The binder, a nanobody, covered a mostly helical surface of a bacterial four helix bundle protein. Two stretches of the target chain formed this surface, one near each end, with acidic and amide side chains lying among aliphatic and aromatic ones.

Target sequence: MSKIINHQDLEVYQLAFVNAMEIFNLSNNFPRSELYSLTDQIRRSSRSVCANLAEAFRKRRYRKAFIAKLSDAESEAAETQVWLDFAFNCNYIDENTKDYLHLQYNFIIGKLVNMINNSDKWSL

Starting nanobody sequence: EVKLVESGGGLVQPGGSLRLSCAASGGSVSKYFNGWYRQTPGKQRDLVADINILGLTNYGDSVKGRFTISRDNTKNTVYLQMNSLKPEDTAVYYCARRKRLSSRSPGIIKAYWGQGTQVTVSS

Predicted starting complex, target first:
């Protein structure tokens, strides 16, 4: 088990970061007309998973705050899946790409739910 | 350009173990997303396990706790250790490998696939 000193050491953070970068690269190919709409929204939500995890980690001595920020991260992951659905239905990405990233965000959500359910083990 | 060859499949009794190997020619295993998928006749390929470029692993719900994906950079090989096998694990198992998306990608994830190896779990 890796030593956990910073939020960057969390497996769920690393998974979320890799997928946010995949979404950044993917969304570069979205039409320019989406720049301040779908592109902006999907980048914001995918990056917010990472940001909320960083906040949660720094708040772990306050269990309710820890859980709340993890729940925020979970919500942003689900929101990212919504934007992937729109990207697919607008024909910006194919079904295999949508399904792959959907599944990656399901893994992220599962890890977040596990952290919430085991919040006592993260207490300082 | 990347060629993948699966091995290690076969017939095993319920509760048994098998280790699948996916040997690659071309491309370093550590620079790709790697995964194992399985398919029964008439169904789509389902993810069994994947390992990303950072070495992080994910598992399908039905295999979590029983299967372990790993990689060996020196042998350019990805493994799937399958323990506590059940009849429902019977399928053709495929390994797959893909590069990171780039800003020039056409919005498509493309993967290299092996030809598959049969795993049969029956008494």
């Amino acid at each position: 088990m890796s030593k956990i000193i910073n939020h960057q050491d969390l497996e769920v953070y690393q998974l979320a970061f890799v997928n946010a970068m995949e979404i950044f690269n993917l969304s570069n190919n979205f039409p320019r007309s989406e720049l301040y709409s779908l592109t902006d929204q999907i980048r914001r939500s995918s990056r917010s998973v990472c940001a909320n995890l960083a906040e949660a980690f720094r708040k772990r001595r306050y269990r309710k705050a820890f859980i709340a920020k993890l729940s925020d991260a979970e919500s942003e992951a689900a929101e990212t899946q919504v934007w992937l659905d729109f990207a697919f239905n607008c024909n910006y990405i194919d079904e295999n790409t949508k399904d792959y990233l959907h599944l990656q965000y399901n893994f992220i959500i599962g890890k977040l739910v596990n952290m919430i359910n085991n919040s006592d083990k993260w207490s300082l | 350009e990347v060629k993948l060859v699966e091995s290690g499949g076969g017939l095993v009794q319920p509760g048994g173990s098998l280790r699948l190997s996916c040997a690659a020619s071309g491309g370093s295993v550590s620079k790709y997303f790697n995964g194992w998928y399985r398919q029964t006749p008439g169904k789509q390929r389902d993810l069994v396990a994947d390992i990303n470029i950072l070495g992080l692993t994910n598992y399908g719900d039905s295999v979590k706790g029983r299967f372990t994906i790993s990689r060996d950079n020196t042998k350019n090989t990805v493994y799937l250790q399958m323990n506590s096998l059940k009849p429902e694990d019977t399928a053709v198992y495929y390994c797959a490998r893909r590069k990171r998306l780039s800003s020039r990608s056409p919005g498509i994830i493309k993967a290299y696939w092996g030809q598959g190896t049969q795993v049969t779990v029956s008494s």

Every statement about binding here came from a prediction, and the structures too were computed rather than measured. Residues were numbered sequentially along each chain, not by an antibody scheme.

In the starting model, the binder's CDR3 lay across target Glu22, Asn25, Leu26, Asn29, Thr97 and Tyr100, while CDR1 met Val18 and Glu22. CDR2 and framework Leu47 covered target Glu11 to Val18 and Leu103 to Phe107. Each step was compared with the parent sequence, the best design up to that point.

## Step 1: Leu56Val

Binder Leu56, in CDR2, rested against target Glu11, Gln14 and Leu15. The Leu56Val mutation boosted predicted affinity for the target and entered the parent sequence. Valine kept Glu11 and Gln14 but no longer reached Leu15. Meanwhile, binder Leu54 gained contact with target Gln14, and binder Thr57 formed a backbone hydrogen bond to target Lys111. The shorter side chain probably let the neighboring residues settle closer to the helices.

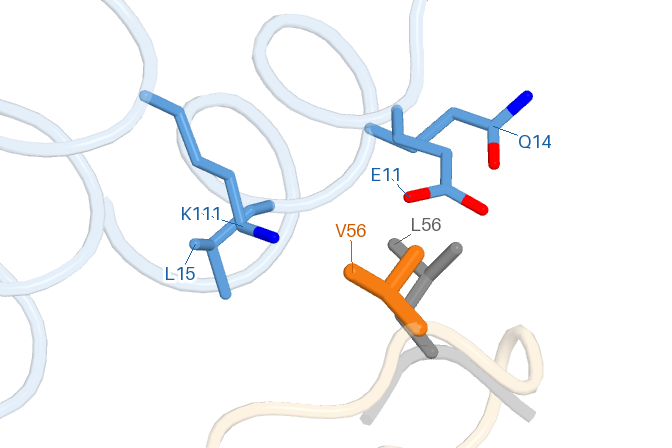
Leu56Val beside target Glu11, Gln14, Leu15 and Lys111, with the old side chain gray, the new one orange and target residues blue. Each close-up shows one of several predicted models, with close polar atoms joined by dashes; the text counts only contacts that most of the models share.

## Step 2: Arg98His, Arg100Gly and Ile109Arg

In the binder's CDR3, Arg98 formed a salt bridge with target Glu22 and lay against target Tyr100, also hydrogen bonding to it. Binder Arg100 only grazed Glu22. Binder Ile109 contacted target Thr97 and Tyr100, with a backbone hydrogen bond to Thr97.

Once Arg98His, Arg100Gly and Ile109Arg were in the sequence, predicted affinity was far lower, and the parent was kept. The variant could not be placed reliably on the target. A shorter, mostly neutral histidine would be unlikely to preserve the salt bridge, and arginine at 109 would bring charge into a nonpolar contact, but no mutation could be blamed alone.

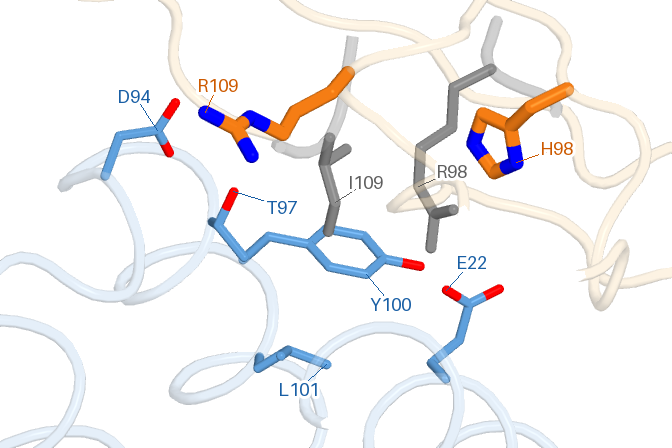
Ile109Arg and Arg98His with target Glu22, Asp94, Thr97, Tyr100 and Leu101.

## Step 3: Asn58Thr, Pro106Gly and Lys110Ile

Binder Asn58, in CDR2, leaned on target Phe107. In CDR3, Pro106 brushed target Asn29, and Lys110 had no consistent partner. For this binder, Asn58Thr, Pro106Gly and Lys110Ile together greatly hindered predicted binding and were dropped. No dependable bound structure emerged. A branched threonine might have fitted poorly against Phe107, although this step could not separate the mutations.

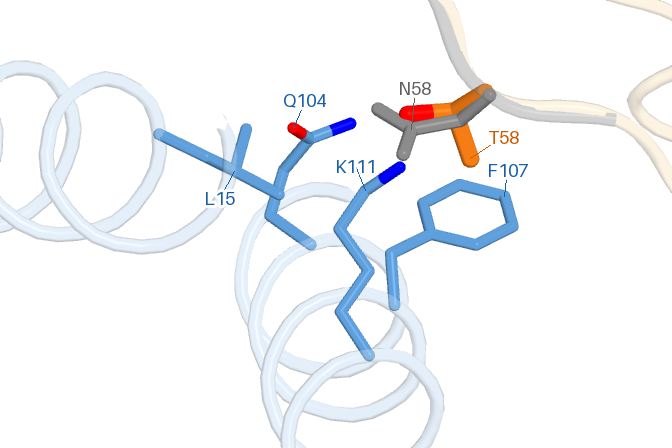
Asn58Thr, with the variant laid onto the parent's pose, near target Leu15, Gln104, Phe107 and Lys111.

## Step 4: Ser103Pro

Binder Ser103, in CDR3, made a backbone hydrogen bond to target Asn25. The Ser103Pro mutation severely compromised predicted affinity and was not kept. The binding geometry became uncertain. Proline lacks an amide hydrogen and restricts backbone angles, so it may have prevented the loop shape that met Asn25.

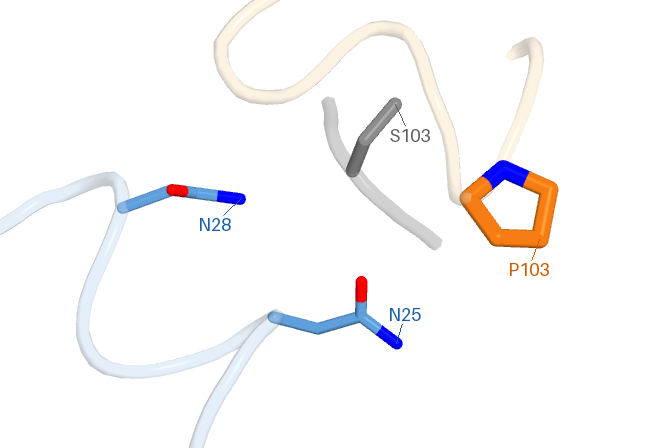
Ser103Pro with target Asn25 and Asn28.

## Step 5: Asn58Val, Arg98Leu and Leu101His

Binder Asn58 contacted target Phe107, and binder Arg98 engaged target Glu22 and Tyr100. Binder Leu101, in CDR3, nestled against target Glu22 and Leu26 and made backbone hydrogen bonds to Glu22 and Asn25.

With Asn58Val, Arg98Leu and Leu101His in the sequence, computed affinity was much lower, so the parent stood. The model gave no trustworthy contacts. Leucine at 98 could supply neither the salt bridge nor the side-chain hydrogen bond, which was a plausible cause, though the other mutations may also have contributed.

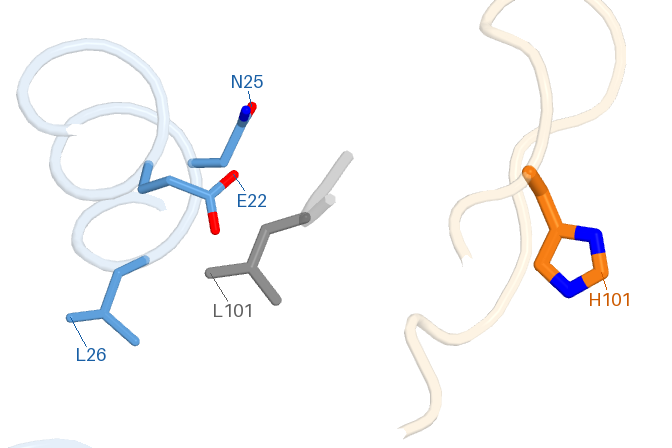
Leu101His, with the variant laid onto the parent's pose, beside target Glu22, Asn25 and Leu26.

## Step 6: Phe33Tyr

Binder Phe33, in CDR1, sat against target Val18 and Glu22. For this binder, Phe33Tyr strongly hindered modelled binding and was set aside. The ring still met Val18, but a hydrogen bond replaced the packing against Glu22. The hydroxyl may have been costly to bury, or may have competed with binder Arg98 for that carboxylate. An added hydrogen bond did not guarantee a better design.

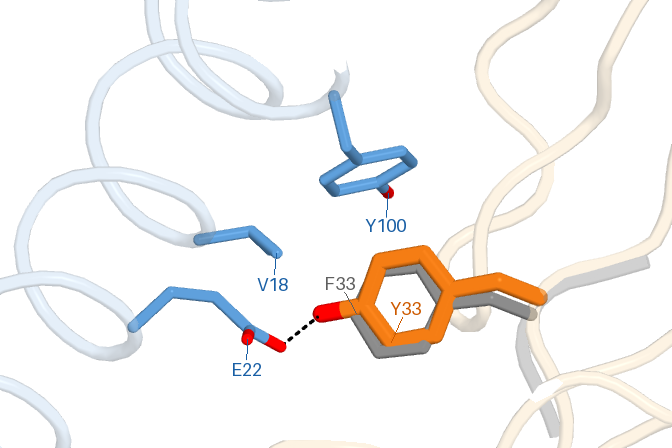
Phe33Tyr with target Val18, Glu22 and Tyr100.

## Step 7: Tyr59Arg

Binder Tyr59, in CDR2, made only glancing contact with target Phe107. The Tyr59Arg mutation largely spared predicted affinity, and the parent kept tyrosine. Arginine was just as marginal a neighbor of Phe107, which suggested that this side chain contributed little to the interface.

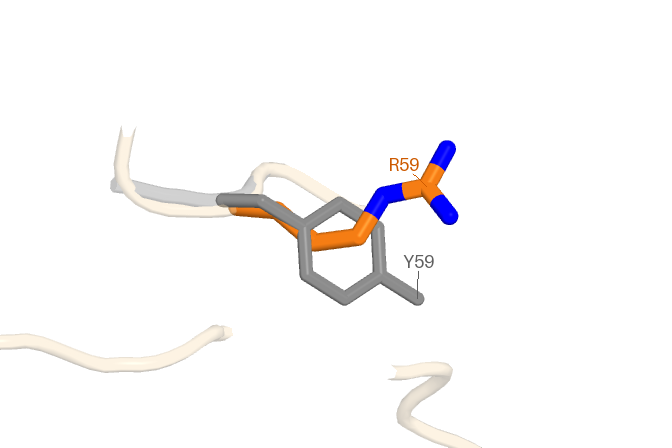
Tyr59Arg, with no target residue close enough to be drawn.

## Step 8: Lys31Asp, Arg100Pro and Ser102Thr

Binder Lys31, in CDR1, had no lasting contact with the target. In CDR3, Arg100 and Ser102 lightly touched target Glu22 and Asn25, respectively. Once Lys31Asp, Arg100Pro and Ser102Thr were in the sequence, predicted affinity was higher, and all three were carried forward.

Contacts at these positions stayed the same and did not explain the gain. Proline and the branched threonine might have steadied CDR3 in its bound shape, but none of the mutations was tested alone here.

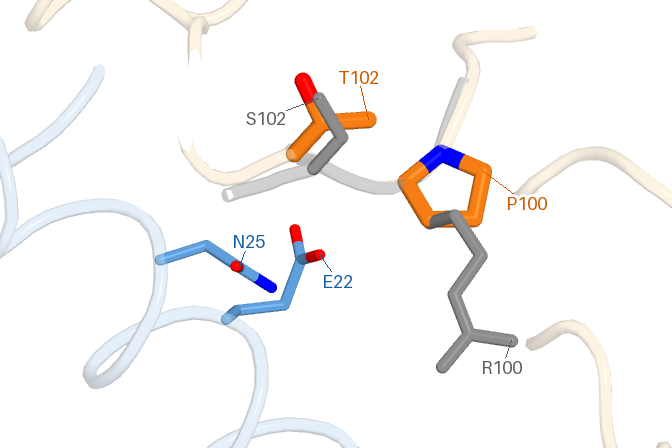
Arg100Pro and Ser102Thr with target Glu22 and Asn25.

## Step 9: Ser103Pro

In the new parent, binder Ser103 still made its backbone hydrogen bond to target Asn25. For this binder, Ser103Pro sharply hindered predicted binding and was rejected. Proline lost the bond and only skimmed target Asn25 and Asn28, supporting the idea that the backbone geometry here mattered.

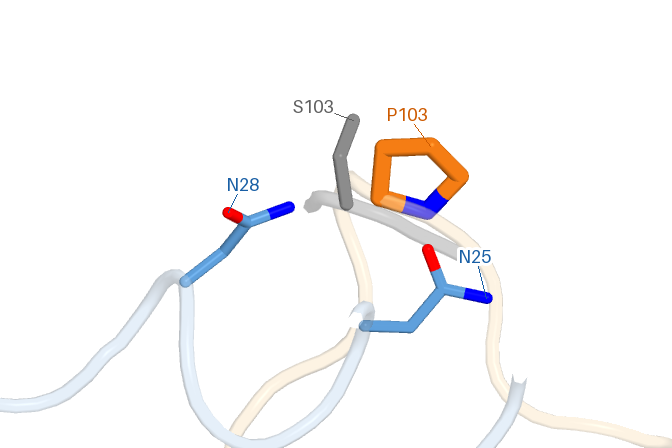
Ser103Pro beside target Asn25 and Asn28.

## Step 10: Pro100Asn

Binder Pro100 had only slight contact with target Glu22. The Pro100Asn mutation heavily compromised computed affinity, so proline stayed. Asparagine touched Glu22 just as faintly, but the loop beyond it lost contacts. Binder Leu101 came away from target Leu26, and binder Ser103 and Ser105 lost their backbone hydrogen bonds to target Asn25 and Asn29.

Position 100 therefore seemed to act through loop shape. Arginine had also supported those contacts, so proline was not uniquely suitable; asparagine may have favored a different backbone turn.

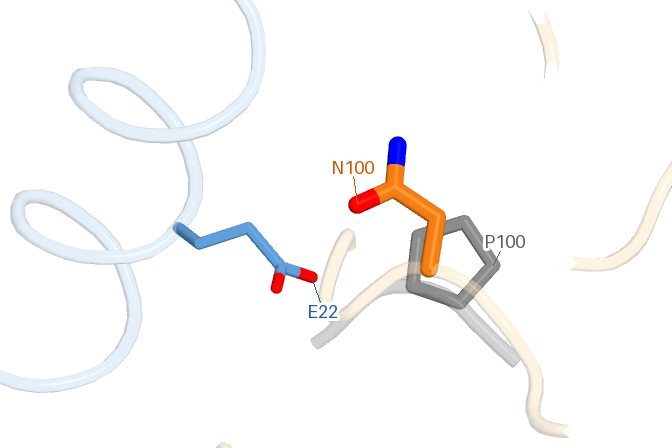
Pro100Asn with target Glu22.

## Step 11: Asn58Gln

Binder Asn58 lay against the ring of target Phe107. Once Asn58Gln was in the sequence, expected affinity was far lower, and asparagine was retained. Glutamine still met Phe107, but binder Val56 lost target Glu11, and binder Thr57 lost its backbone hydrogen bond to target Lys111. The extra methylene probably displaced this part of CDR2.

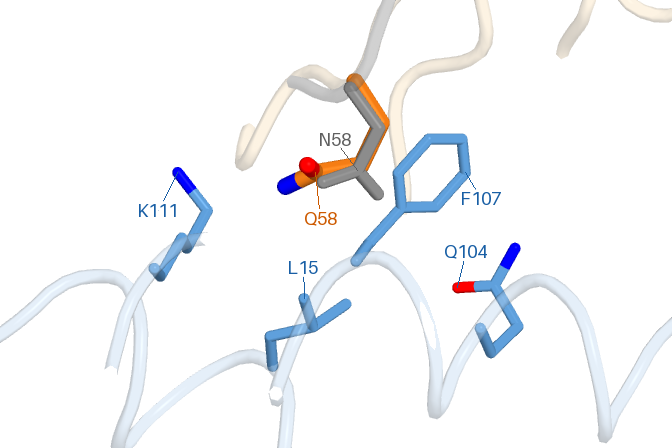
Asn58Gln with target Leu15, Gln104, Phe107 and Lys111.

## Step 12: Tyr59Arg

Binder Tyr59 remained at the fringe of target Phe107. For this binder, Tyr59Arg was predicted to be roughly binding-neutral and was not adopted. Arginine again scarcely reached the ring, consistent with a peripheral position that accepted either side chain.

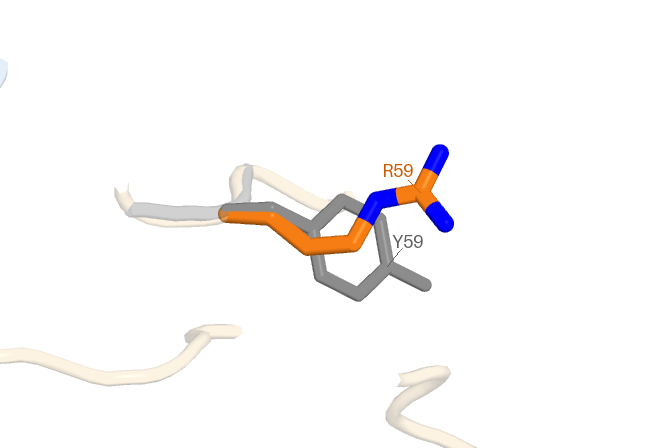
Tyr59Arg, with no target residue near enough to appear.

## Step 13: Pro106Gly

Binder Pro106, in CDR3, just reached target Asn29. The Pro106Gly mutation left modelled affinity about the same, and the parent was unchanged. Glycine kept the faint contact, while binder Ser105 lost its backbone hydrogen bond to Asn29. That bond appeared dispensable, and the loss in step 3 more likely involved Asn58Thr, Lys110Ile or the combination.

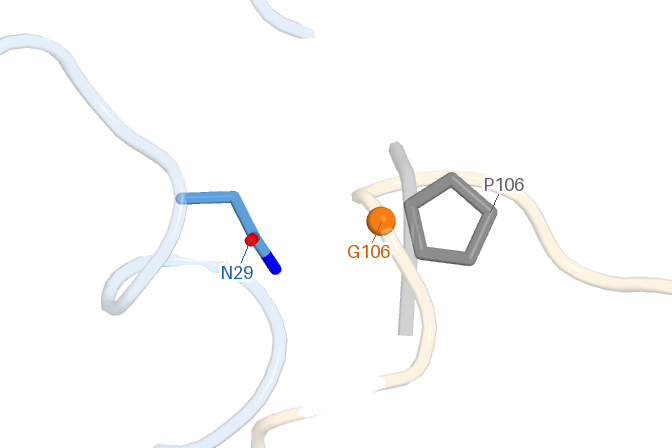
Pro106Gly with target Asn29.

## Step 14: Leu101Arg, Gly107Arg and Ile109Leu

In the binder's CDR3, Leu101 engaged target Glu22, Asn25 and Leu26, and Ile109 engaged target Thr97 and Tyr100. Binder Gly107 passed lightly by target Leu26, Asn29, Tyr92, Ile93 and Thr97.

With Leu101Arg, Gly107Arg and Ile109Leu in place, predicted affinity was much lower, and the variant was discarded. Its position on the target was unresolved. Arginine may have been too bulky for the glycine's surroundings or too polar beside Leu26, but the effects were not isolated.

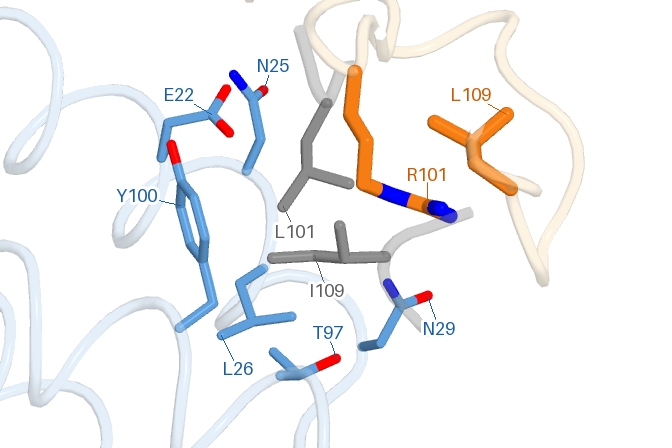
Leu101Arg and Ile109Leu, with the variant laid onto the parent's pose, among target Glu22, Asn25, Leu26, Asn29, Thr97 and Tyr100.

## Step 15: Val56Lys, Tyr59Met and Leu101Ile

Binder Val56 contacted target Glu11 and Gln14, binder Tyr59 grazed target Phe107, and binder Leu101 met target Glu22, Asn25 and Leu26. For this binder, Val56Lys, Tyr59Met and Leu101Ile greatly hindered computed binding and were not kept. No reliable arrangement was found, so contacts could not explain the loss. A long lysine might have crowded CDR2, or isoleucine's branching might have disturbed the backbone bonds at 101.

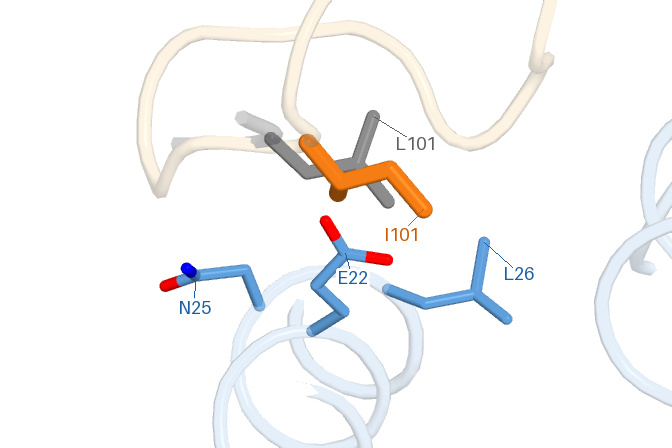
Leu101Ile with target Glu22, Asn25 and Leu26.

## Step 16: Ala111Leu

Binder Ala111, near the end of CDR3, made no persistent contact with the target. The Ala111Leu mutation boosted predicted affinity and joined the parent sequence. Leucine lightly touched target Tyr100. It may have extended the nonpolar patch around binder Ile109 or supported the base of the loop, though so faint a contact explained little by itself.

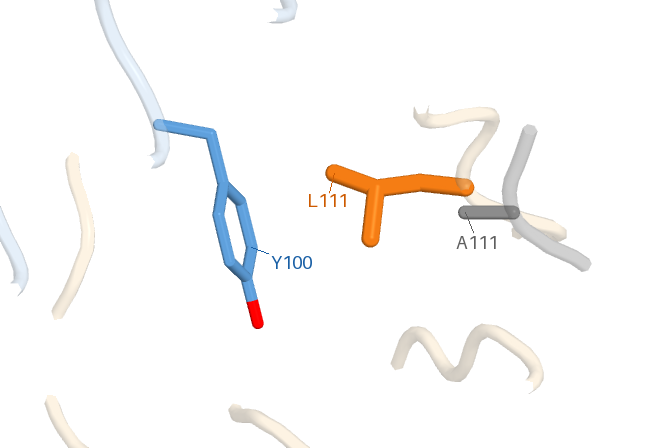
Ala111Leu with target Tyr100.

## The resulting design

The best design carried Lys31Asp, Leu56Val, Arg100Pro, Ser102Thr and Ala111Leu. It ranked far above the start in predicted binding, and its interface was modelled with confidence.

Final nanobody sequence: EVKLVESGGGLVQPGGSLRLSCAASGGSVSDYFNGWYRQTPGKQRDLVADINILGVTNYGDSVKGRFTISRDNTKNTVYLQMNSLKPEDTAVYYCARRKPLTSRSPGIIKLYWGQGTQVTVSS

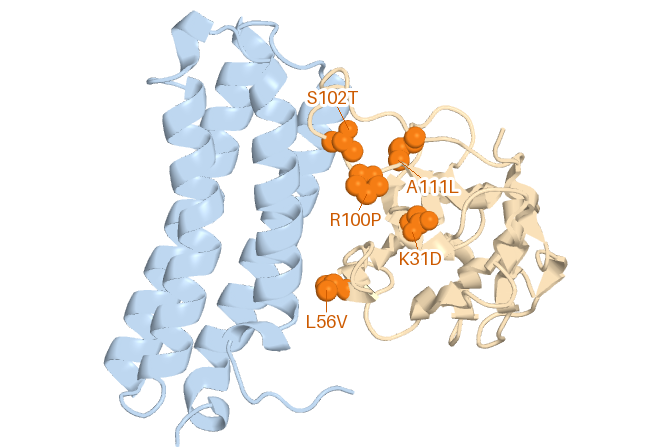
The whole final complex, with the target pale blue, the binder pale orange and the side chains that differ from the start as orange spheres.

## What the predictions favored

The favored designs met target Glu22 and Tyr100 with a long, positive side chain, binder Arg98, and surrounded it with nonpolar ones. Binder Phe33 covered target Val18, binder Leu101 covered target Leu26, and binder Ile109 lay on target Thr97, Tyr100 and Leu101. Backbone hydrogen bonds from binder positions 101, 103 and 109 tied CDR3 to the helices. Binder Arg98, Leu101 and Ile109 were only mutated in groups, so their individual importance remained an inference.

Across the rest of the site, the predictions favored compact side chains in CDR2, with valine at 56 and asparagine at 58 allowing binder Thr57 to bond to target Lys111. Binder Leu47 against target Leu103 and Phe107, Asp50 bonded to target Gln104, and Leu54 against target Gln14 and Val18 completed the interface but were never varied. At the edges, leucine was preferred to alanine at binder position 111, and Asp31, Pro100 and Thr102 were favored as a set. Arginine at 59 and glycine at 106 made little difference.

The clearest binder changes to avoid, by these predictions, were a hydroxyl on the ring at 33, a longer amide at 58, asparagine at 100 and proline at 103.